Q: The target is a ParE-like toxin domain-containing protein from a type II bacterial toxin-antitoxin system: MIVKQSGIFSRRVKKLHPAEKQALDDVVKVIIEDPAIGELKVGDLTGVQVYKYKHKAQQNLLAYRFVEEELILTLLALGSHENFYRDLKKQ

The starting antibody Fv, numbered sequentially along each chain, is: VH: QVQLVQSGAEVKKPGASVKVSCKASGYTYTNYQIHWVRQAPGQGLEWMGWINIKNGNTNYAQKVQGRVTMTADTSTSTAYMDLRSLRSDDTAVYYCARYNGAIGFRVWGQGTTVTVSS VL: DIVMTQTPLSLSVTPGQPASISCKSSQSLLGFGGYNLLYWYLQKPGQPPQLLIYEASNRASGVPDRFSGSGSGTDFTLKISRVEAEDVGIYYCMQAYSIDLTFGQGTKVEIK

Folding the sequences together gives this model.
């Protein structure tokens, strides 16, 4: 499986503390094992899946795109509710 | 290989209900949508709605809202489409199709013919 | 609902010649990341539909390279560079931009 990152995702990850990065790494491993786990979005976000996870009581949203036939997983955005969807739609 | 196998043909009277099944096999992942698409004789494709197999969430086309119920049994990987208050213009082939993210409808069932006649 | 309009509705083609099918949407299908949420299917006689093109221009696995999709926004085209006998059937465009998906009316392609 090939794992890619969008520019917005990469910039967000650079701002994470080490414990937040570890929680994210664990979540990414879960998604790699089961790319279908995230909620499939519809409408103008068709092709995007969103996975929710908690870290120290903070809810995080992770957007990704999985193209099964090519085995490509693209990590698109990470954040809280409103900023997350705004950042996602800039791509 | 991924397959969707549908239940057999049905003949119904107006006012009755029909329940069509769609069983998925050969698929590794458990969180996907099954869409239902019908095709009246000599007509085009008409989307009816979807169900998420894992969580049971649904979205129905406005034309069939109130008459359709889509359900799923996660343990058997089977989706169901229940259409009520049947009319003669519900006569169609009913397809299930698996929604695969960016790809759209990659895998389709073989179709189930539903005939509504007096 | 987003209305999808296909032209022509019927196409008779000499084997080996090109074919072109237009699909126009009543509103833009441009979704996240600049992807056009437009799909092409072929329904061969007696078969369920099969995916040809996803997101306007990507060929699905196993689809011959004589099929190509193009367009953006509201105007989309499917081209078959050289029609073969196995390409006979009804071609549908579909949009996935709206929460209610819609298909075009279909274009019947046959060999003359």
């Amino acid at each position: 499986m090939i794992v890619k990152q969008s520019g917005i995702f990469s910039r967000r990850v650079k701002k994470l503390h080490p414990a937040e990065k570890q929680a994210l790494d664990d979540v990414v491993k879960v998604i790699i094992e089961d790319p279908a786990i995230g909620e499939l979005k519809v409408g103008d976000l068709t092709g995007v899946q969103v996975y929710k996870y908690k870290h120290k009581a903070q809810q995080n949203l992770l957007a990704y795109r999985f193209v099964e036939e090519e085995l490509i997983l693209t990590l698109l955005a990470l954040g809280s509710h409103e900023n997350f969807y705004r950042d996602l739609k800039k791509q | 290989q991924v397959q969707l196998v549908q239940s057999g043909a049905e003949v119904k009277k107006p006012g009755a209900s029909v329940k069509v099944s769609c069983k998925a096999s050969g698929y590794t992942y458990t969180n996907y949508q099954i869409h239902w698409v019908r095709q009246a004789p000599g007509q085009g494709l008409e989307w009816m709605g979807w169900i998420n197999i894992k969580n049971g969430n649904t979205n129905y086309a406005q034309k069939v809202q109130g008459r359709v119920t889509m359900t799923a049994d996660t343990s058997t990987s089977t989706a169901y489409m229940d259409l009520r208050s049947l009319r003669s213009d519900d006569t169609a082939v009913y397809y299930c199709a698996r929604y695969n993210g960016a790809i759209g409808f990659r895998v389709w069932g073989q179709g189930t013919t539903v005939t509504v006649s007096s | 609902d987003i209305v999808m309009t296909q032209t022509p509705l019927s196409l008779s083609v000499t084997p080996g010649q090109p074919a072109s099918i237009s699909c126009k949407s009543s509103q833009s299908l441009l979704g996240f990341g600049g992807y056009n949420l437009l799909y092409w299917y072929l329904q061969k006689p007696g078969q369920p539909p099969q995916l040809l093109i996803y997101e306007a221009s990507n060929r699905a696995s196993g689809v011959p390279d004589r099929f190509s999709g193009s367009g953006s926004g509201t105007d989309f085209t499917l081209k078959i560079s050289r029609v073969e006998a196995e390409d006979v059937g009804i071609y549908y465009c579909m949009q996935a931009y709206s929460i209610d998906l819609t298909f075009g009316q279909g274009t019947k392609v046959e060999i003359k």

A: All structures and effects on binding here are a model's predictions, not measurements.

Q: The first trial is heavy-chain p.Tyr29His + p.Thr30Tyr + light-chain p.Gly33Asp. Tyr29 rests against target Asp34, Pro35 and Ala36, while Thr30 grazes target Asp34 and Gly33 target Gln91. What happens?

A: It scores far below the starting design, which remains the incumbent. No reliable pose emerges, so contacts cannot identify the cause.

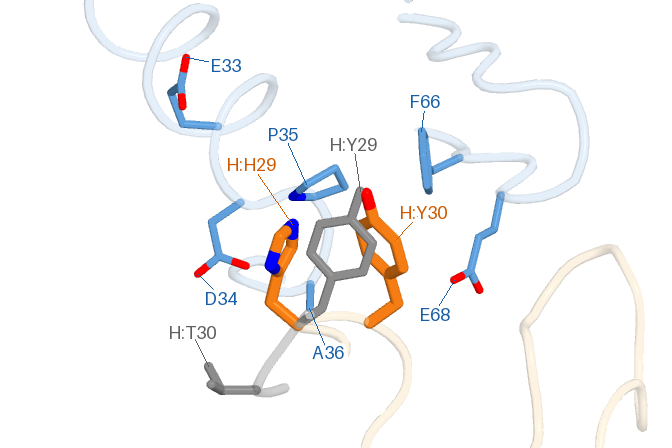
Heavy-chain p.Tyr29His + p.Thr30Tyr near target Asp34, Pro35 and Ala36, with old side chains gray, new ones orange and target residues blue. Only one of the repeated predictions is pictured each time, with dashes for its possible hydrogen bonds; the text follows the consensus of the predictions, so the two can differ.

Q: What about heavy-chain p.Ala102Tyr + light-chain p.Glu55Tyr? Ala102 brushes target Gly47 and Arg65, and Glu55 forms a salt bridge with that arginine.

A: By the model, this is far less likely to bind. Its placement is uncertain, but losing the charge pair or crowding Arg65 with rings could be responsible.

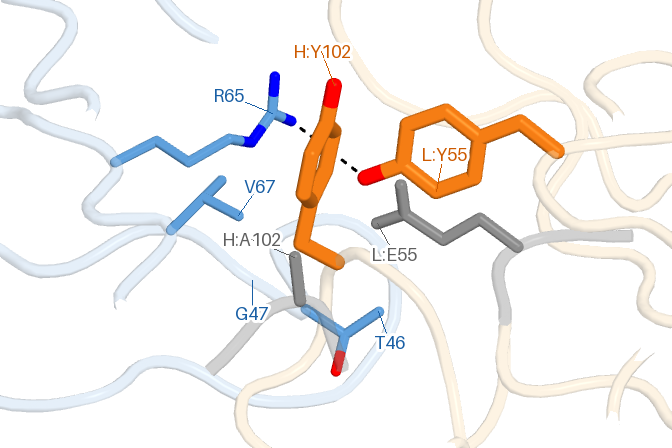
Heavy-chain p.Ala102Tyr + light-chain p.Glu55Tyr near target Gly47 and Arg65.

Q: Next is heavy-chain p.Asn31Val + light-chain p.Gly31His + p.Leu37Asn. Asn31 hydrogen-bonds to the target backbone at Ala36 and Ile37, Gly31 skims target Asp44, and Leu37 meets target Thr46.

A: It falls far below the incumbent and finds no dependable pose. Added bulk at Gly31 or polarity at Leu37 may hurt, though neither is isolated.

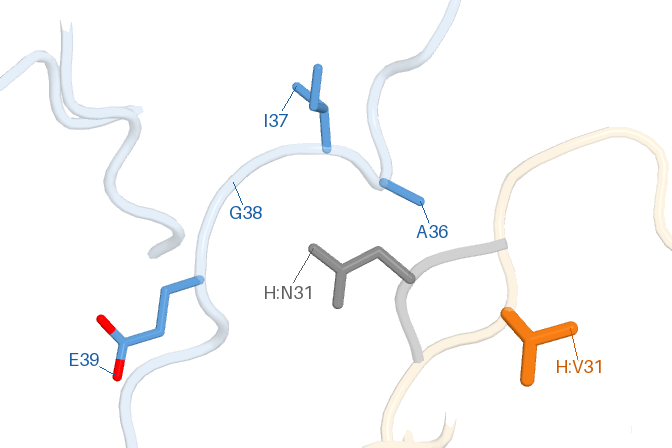
Heavy-chain p.Asn31Val, overlaid on the earlier pose, near target Ala36 and Ile37.

Q: And light-chain p.Phe32Leu alone? Phe32 lies against target Leu45, Val48 and Leu76 and shares a backbone hydrogen bond with target Asp44.

A: Binding becomes far less likely, by the model, which cannot settle on a pose. Leucine is also hydrophobic, so this nonpolar patch probably needs the ring's size or flat shape.

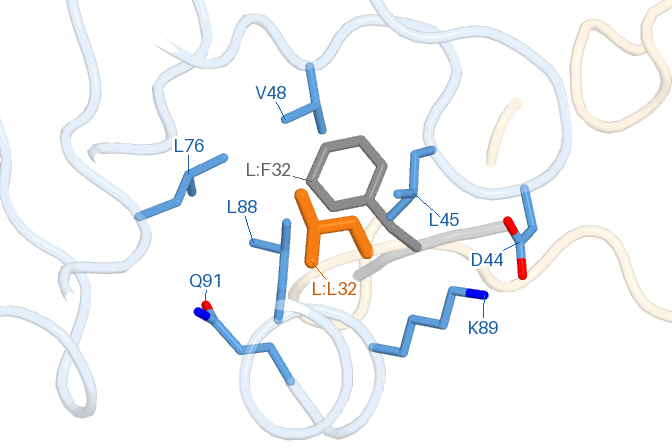
Light-chain p.Phe32Leu among target Leu45, Val48 and Leu76.

Q: How does heavy-chain p.Ile103Met + light-chain p.Tyr97Lys fare? Ile103 contacts target Glu69, and Tyr97 target Asp44.

A: It scores above the incumbent and replaces it. Met103 reaches target Val67 as well as Glu69, Lys97 lightly touches target Gly43, Asp44 and Thr46, and the light-chain Ser61 backbone gains a hydrogen bond to Glu69. Methionine's reach and a positive charge near Asp44 may both help.

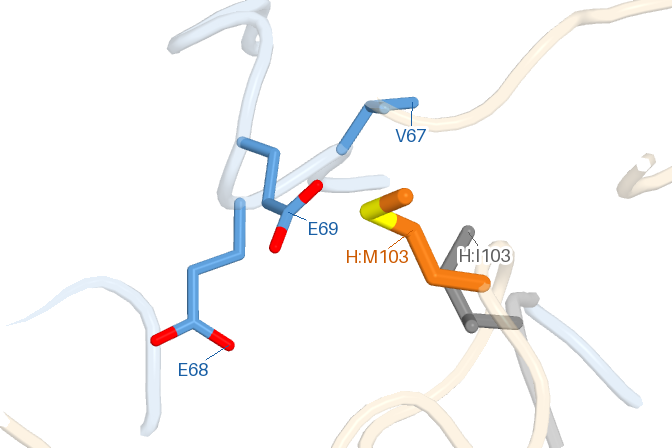
Heavy-chain p.Ile103Met beside target Val67, Glu68 and Glu69.

Q: Now take heavy-chain p.Lys54Met + p.Gly101Trp + light-chain p.Leu37Gln. Lys54 grazes target Ile37, Gly101 skims target Leu40 and Gly47, and Leu37 meets target Thr46.

A: That scores far below the incumbent, without a trustworthy pose. Tryptophan may not fit where glycine sits, and Leu37 again turns polar, but the causes cannot be separated.

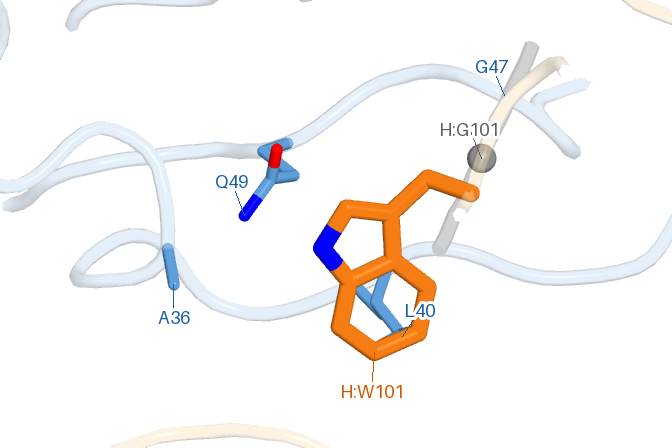
Heavy-chain p.Gly101Trp near target Leu40, Gly47 and Gln49.

Q: What of light-chain p.Gly31Leu + p.Ile99Val? Gly31 brushes target Asp44, and Ile99 leans on target Val42.

A: The model finds it far less likely to bind and cannot place it reliably. A side chain at position 31 might distort the loop carrying light-chain Phe32, although the shorter valine could contribute.

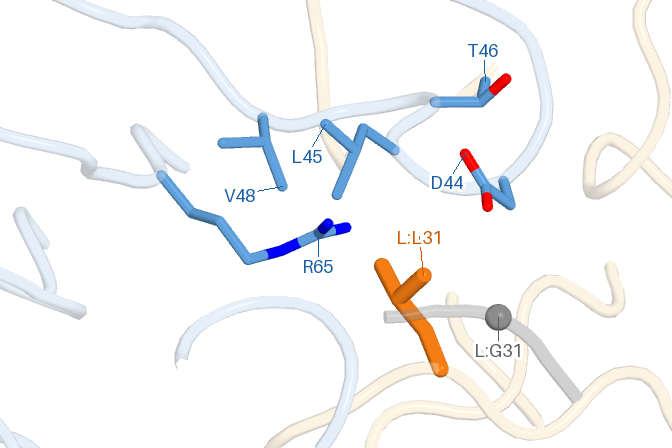
Light-chain p.Gly31Leu near target Asp44, Leu45 and Thr46.

Q: Next is heavy-chain p.Arg106Gln + light-chain p.Leu38Val + p.Ala60Arg. Arg106 forms a salt bridge with target Glu69, which Ala60 just reaches, and Leu38 has no consistent target contact.

A: This is more likely to bind, by the model, and becomes the incumbent. Arg60 takes over the salt bridge, Gln106 only grazes target Glu68 and Glu69, and Val38 stays uninvolved. Heavy-chain Tyr29 gains contact with Glu68, while light-chain Ser61 loses its bond to Glu69. Position 60 may present arginine better, though no change is tested alone.

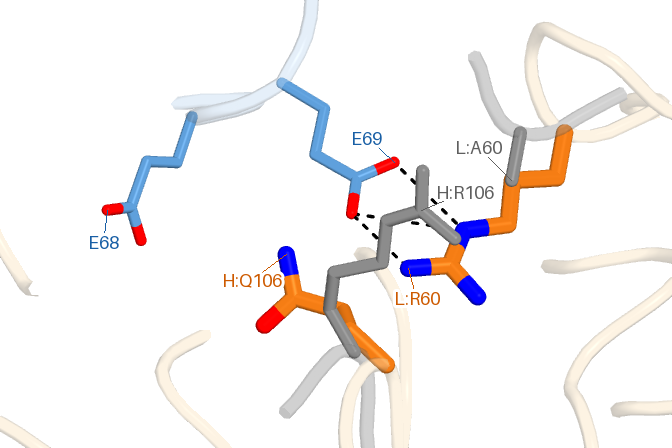
Heavy-chain p.Arg106Gln + light-chain p.Ala60Arg beside target Glu68 and Glu69.

Q: And heavy-chain p.Lys54Asn + light-chain p.Ile99Glu? Lys54 now hydrogen-bonds to the target Ile37 backbone, and Ile99 leans on target Val42.

A: It scores about level with the incumbent, which stays. Asn54 loses steady contact, while Glu99 still meets Val42, suggesting that neither the bond nor a fully nonpolar residue 99 is essential.

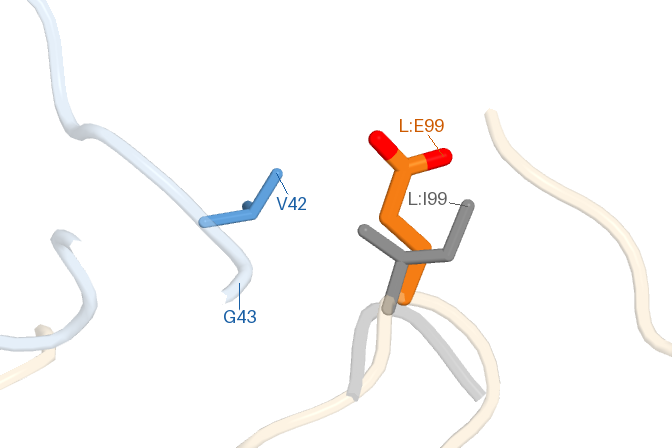
Light-chain p.Ile99Glu beside target Val42 and Gly43.

Q: What does light-chain p.Gly34Met do? Gly34 has only faint contact with target Gln91.

A: It drops the design far below the incumbent. Met34 settles against Gln91 and light-chain Gly33 gains a backbone hydrogen bond there, but light-chain Phe32 loses target Leu76. The new contacts may come at the cost of the loop's fit.

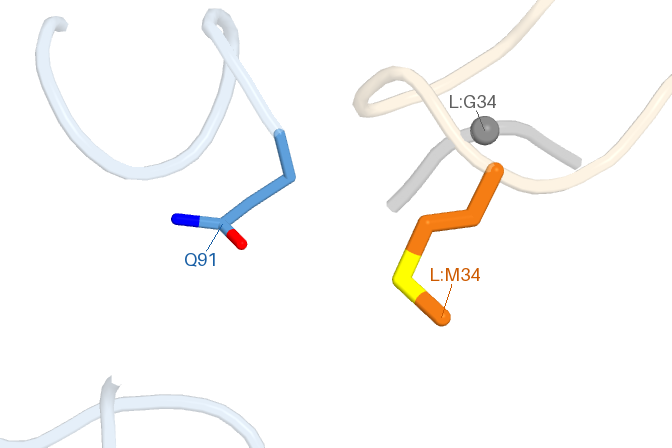
Light-chain p.Gly34Met beside target Gln91.

Q: What does heavy-chain p.Gly104Leu do? Gly104 has no consistent target contact.

A: It scores above the incumbent and is carried forward. Leu104 sits against target Thr46. Elsewhere in the heavy chain, Trp50 gains target Val42, Tyr99 gains target Leu40 and a hydrogen bond to the target Lys41 backbone, and Met103 loses target Val67. Leucine probably fills a gap and helps seat its neighbors.

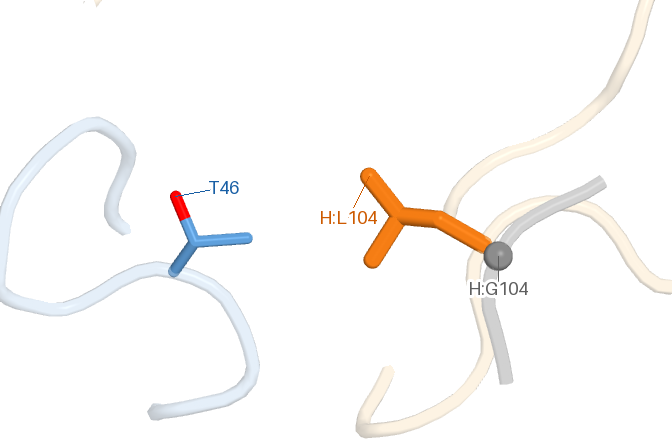
Heavy-chain p.Gly104Leu beside target Thr46.

Q: Consider heavy-chain p.Tyr29Gly + p.Asn31Ser. Tyr29 covers target Asp34 through Ala36, and Asn31 hydrogen-bonds to the target backbone at Ala36 and Gly38.

A: By the model, it is about as likely to bind, so the incumbent stands. Both smaller residues merely brush Ala36, which suggests this patch contributes little here.

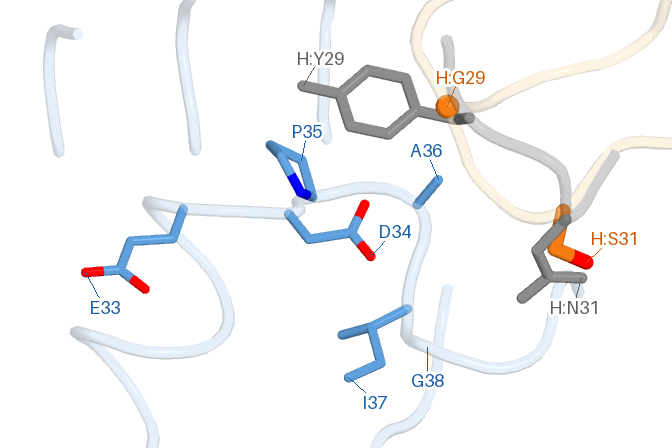
Heavy-chain p.Tyr29Gly + p.Asn31Ser along target Glu33 through Gly38.

Q: How about heavy-chain p.Gly101Leu + light-chain p.Tyr35Glu? Gly101 skims target Leu40, Gly47, Gln49 and Phe66, while Tyr35 rests on target Arg65 and Leu76.

A: The pair scores far below the incumbent. Leu101 presses against Gln49 and Phe66, but Glu35 hardly reaches Arg65. Heavy-chain Trp50 and Tyr99 lose their packing with target Val42 and Gly47, respectively. Leucine may wedge the surfaces apart, or charge may be a poor substitute for the ring.

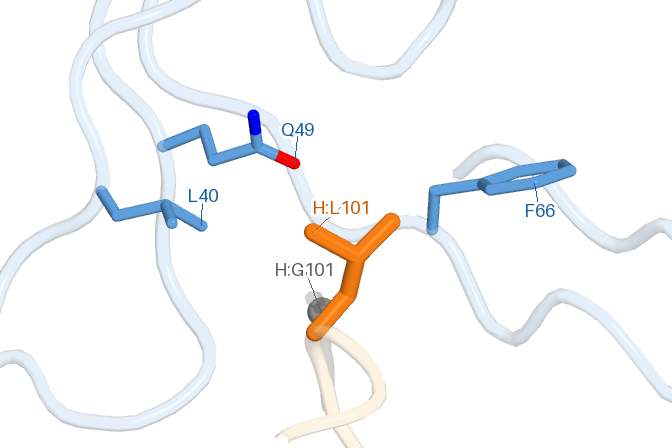
Heavy-chain p.Gly101Leu among target Leu40, Gln49 and Phe66.

Q: Next is heavy-chain p.Tyr99Ser + p.Asn100Asp + p.Gln106Arg. Tyr99 contacts target Leu40 and Gly47 and hydrogen-bonds to the target backbone at Lys41 and Gly47. Asn100 hydrogen-bonds to target Glu68, and Gln106 grazes target Glu68 and Glu69.

A: It is far less likely to bind, by the model. Ser99 loses steady contact, Asp100 puts negative charge beside Glu68, and the pose shifts, breaking heavy-chain Asn31's hydrogen bonds. Repulsion and lost bulk plausibly outweigh Arg106's restored salt bridge to Glu69.

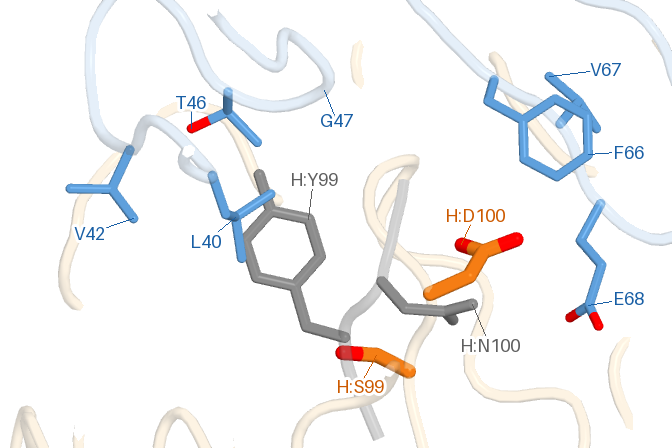
Heavy-chain p.Tyr99Ser + p.Asn100Asp near target Leu40, Gly47 and Glu68.

Q: And heavy-chain p.Tyr99Phe + p.Asn100Val + light-chain p.Lys97Ile? Tyr99 and Asn100 start with those same contacts, and Lys97 now forms a salt bridge with target Asp44.

A: It roughly ties with the incumbent, which is kept. Phe99 retains light contacts, Val100 meets target Ala36, and Ile97 rests on Asp44, while heavy-chain Trp50 loses target Val42. Keeping a ring and avoiding repulsion may matter more than these polar bonds.

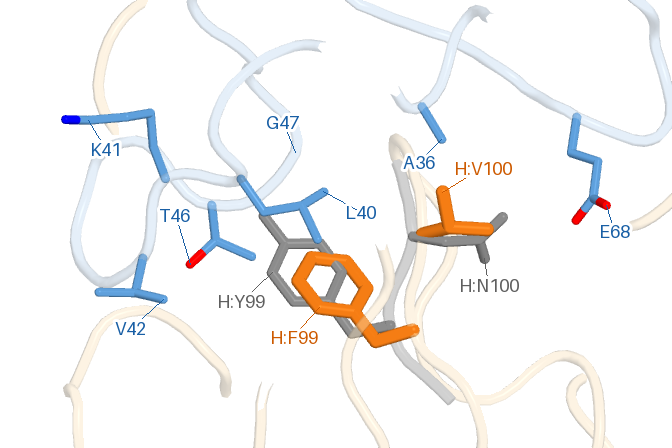
Heavy-chain p.Tyr99Phe + p.Asn100Val near target Ala36, Leu40 and Glu68.

Q: Which design is best overall?

A: The one carrying heavy-chain p.Ile103Met + p.Gly104Leu + p.Arg106Gln + light-chain p.Leu38Val + p.Ala60Arg + p.Tyr97Lys, which scores far above the start and has a confidently predicted interface: VH: QVQLVQSGAEVKKPGASVKVSCKASGYTYTNYQIHWVRQAPGQGLEWMGWINIKNGNTNYAQKVQGRVTMTADTSTSTAYMDLRSLRSDDTAVYYCARYNGAMLFQVWGQGTTVTVSS VL: DIVMTQTPLSLSVTPGQPASISCKSSQSLLGFGGYNLVYWYLQKPGQPPQLLIYEASNRRSGVPDRFSGSGSGTDFTLKISRVEAEDVGIYYCMQAKSIDLTFGQGTKVEIK

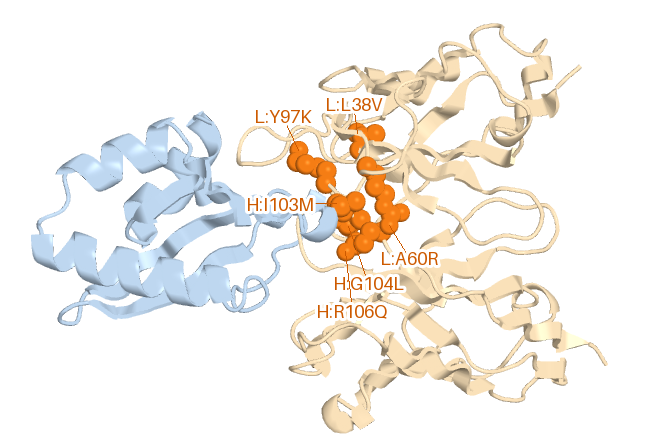
The final complex, with the target pale blue, the binder pale orange and side chains differing from the start as orange spheres.

Q: What does this target want from a binder?

A: The predictions most clearly favor light-chain Phe32 against the nonpolar patch around target Leu45, a small light-chain Gly34, and hydrophobic heavy-chain Leu104 on target Thr46.

Combined changes give less certain support to complementary charges, with light-chain Glu55 facing target Arg65 and light-chain Arg60 facing target Glu69. They also point to rings at light-chain 35 and heavy-chain 99, and nonpolar side chains at light-chain 37 and heavy-chain 103. Heavy-chain Arg98 pairs with target Glu68 but is untested, while heavy-chain 29, 31 and 54 tolerate some smaller residues.

The predictions disfavor designs that enlarge light-chain Gly31 or heavy-chain Gly101, or that place an acid beside target Glu68.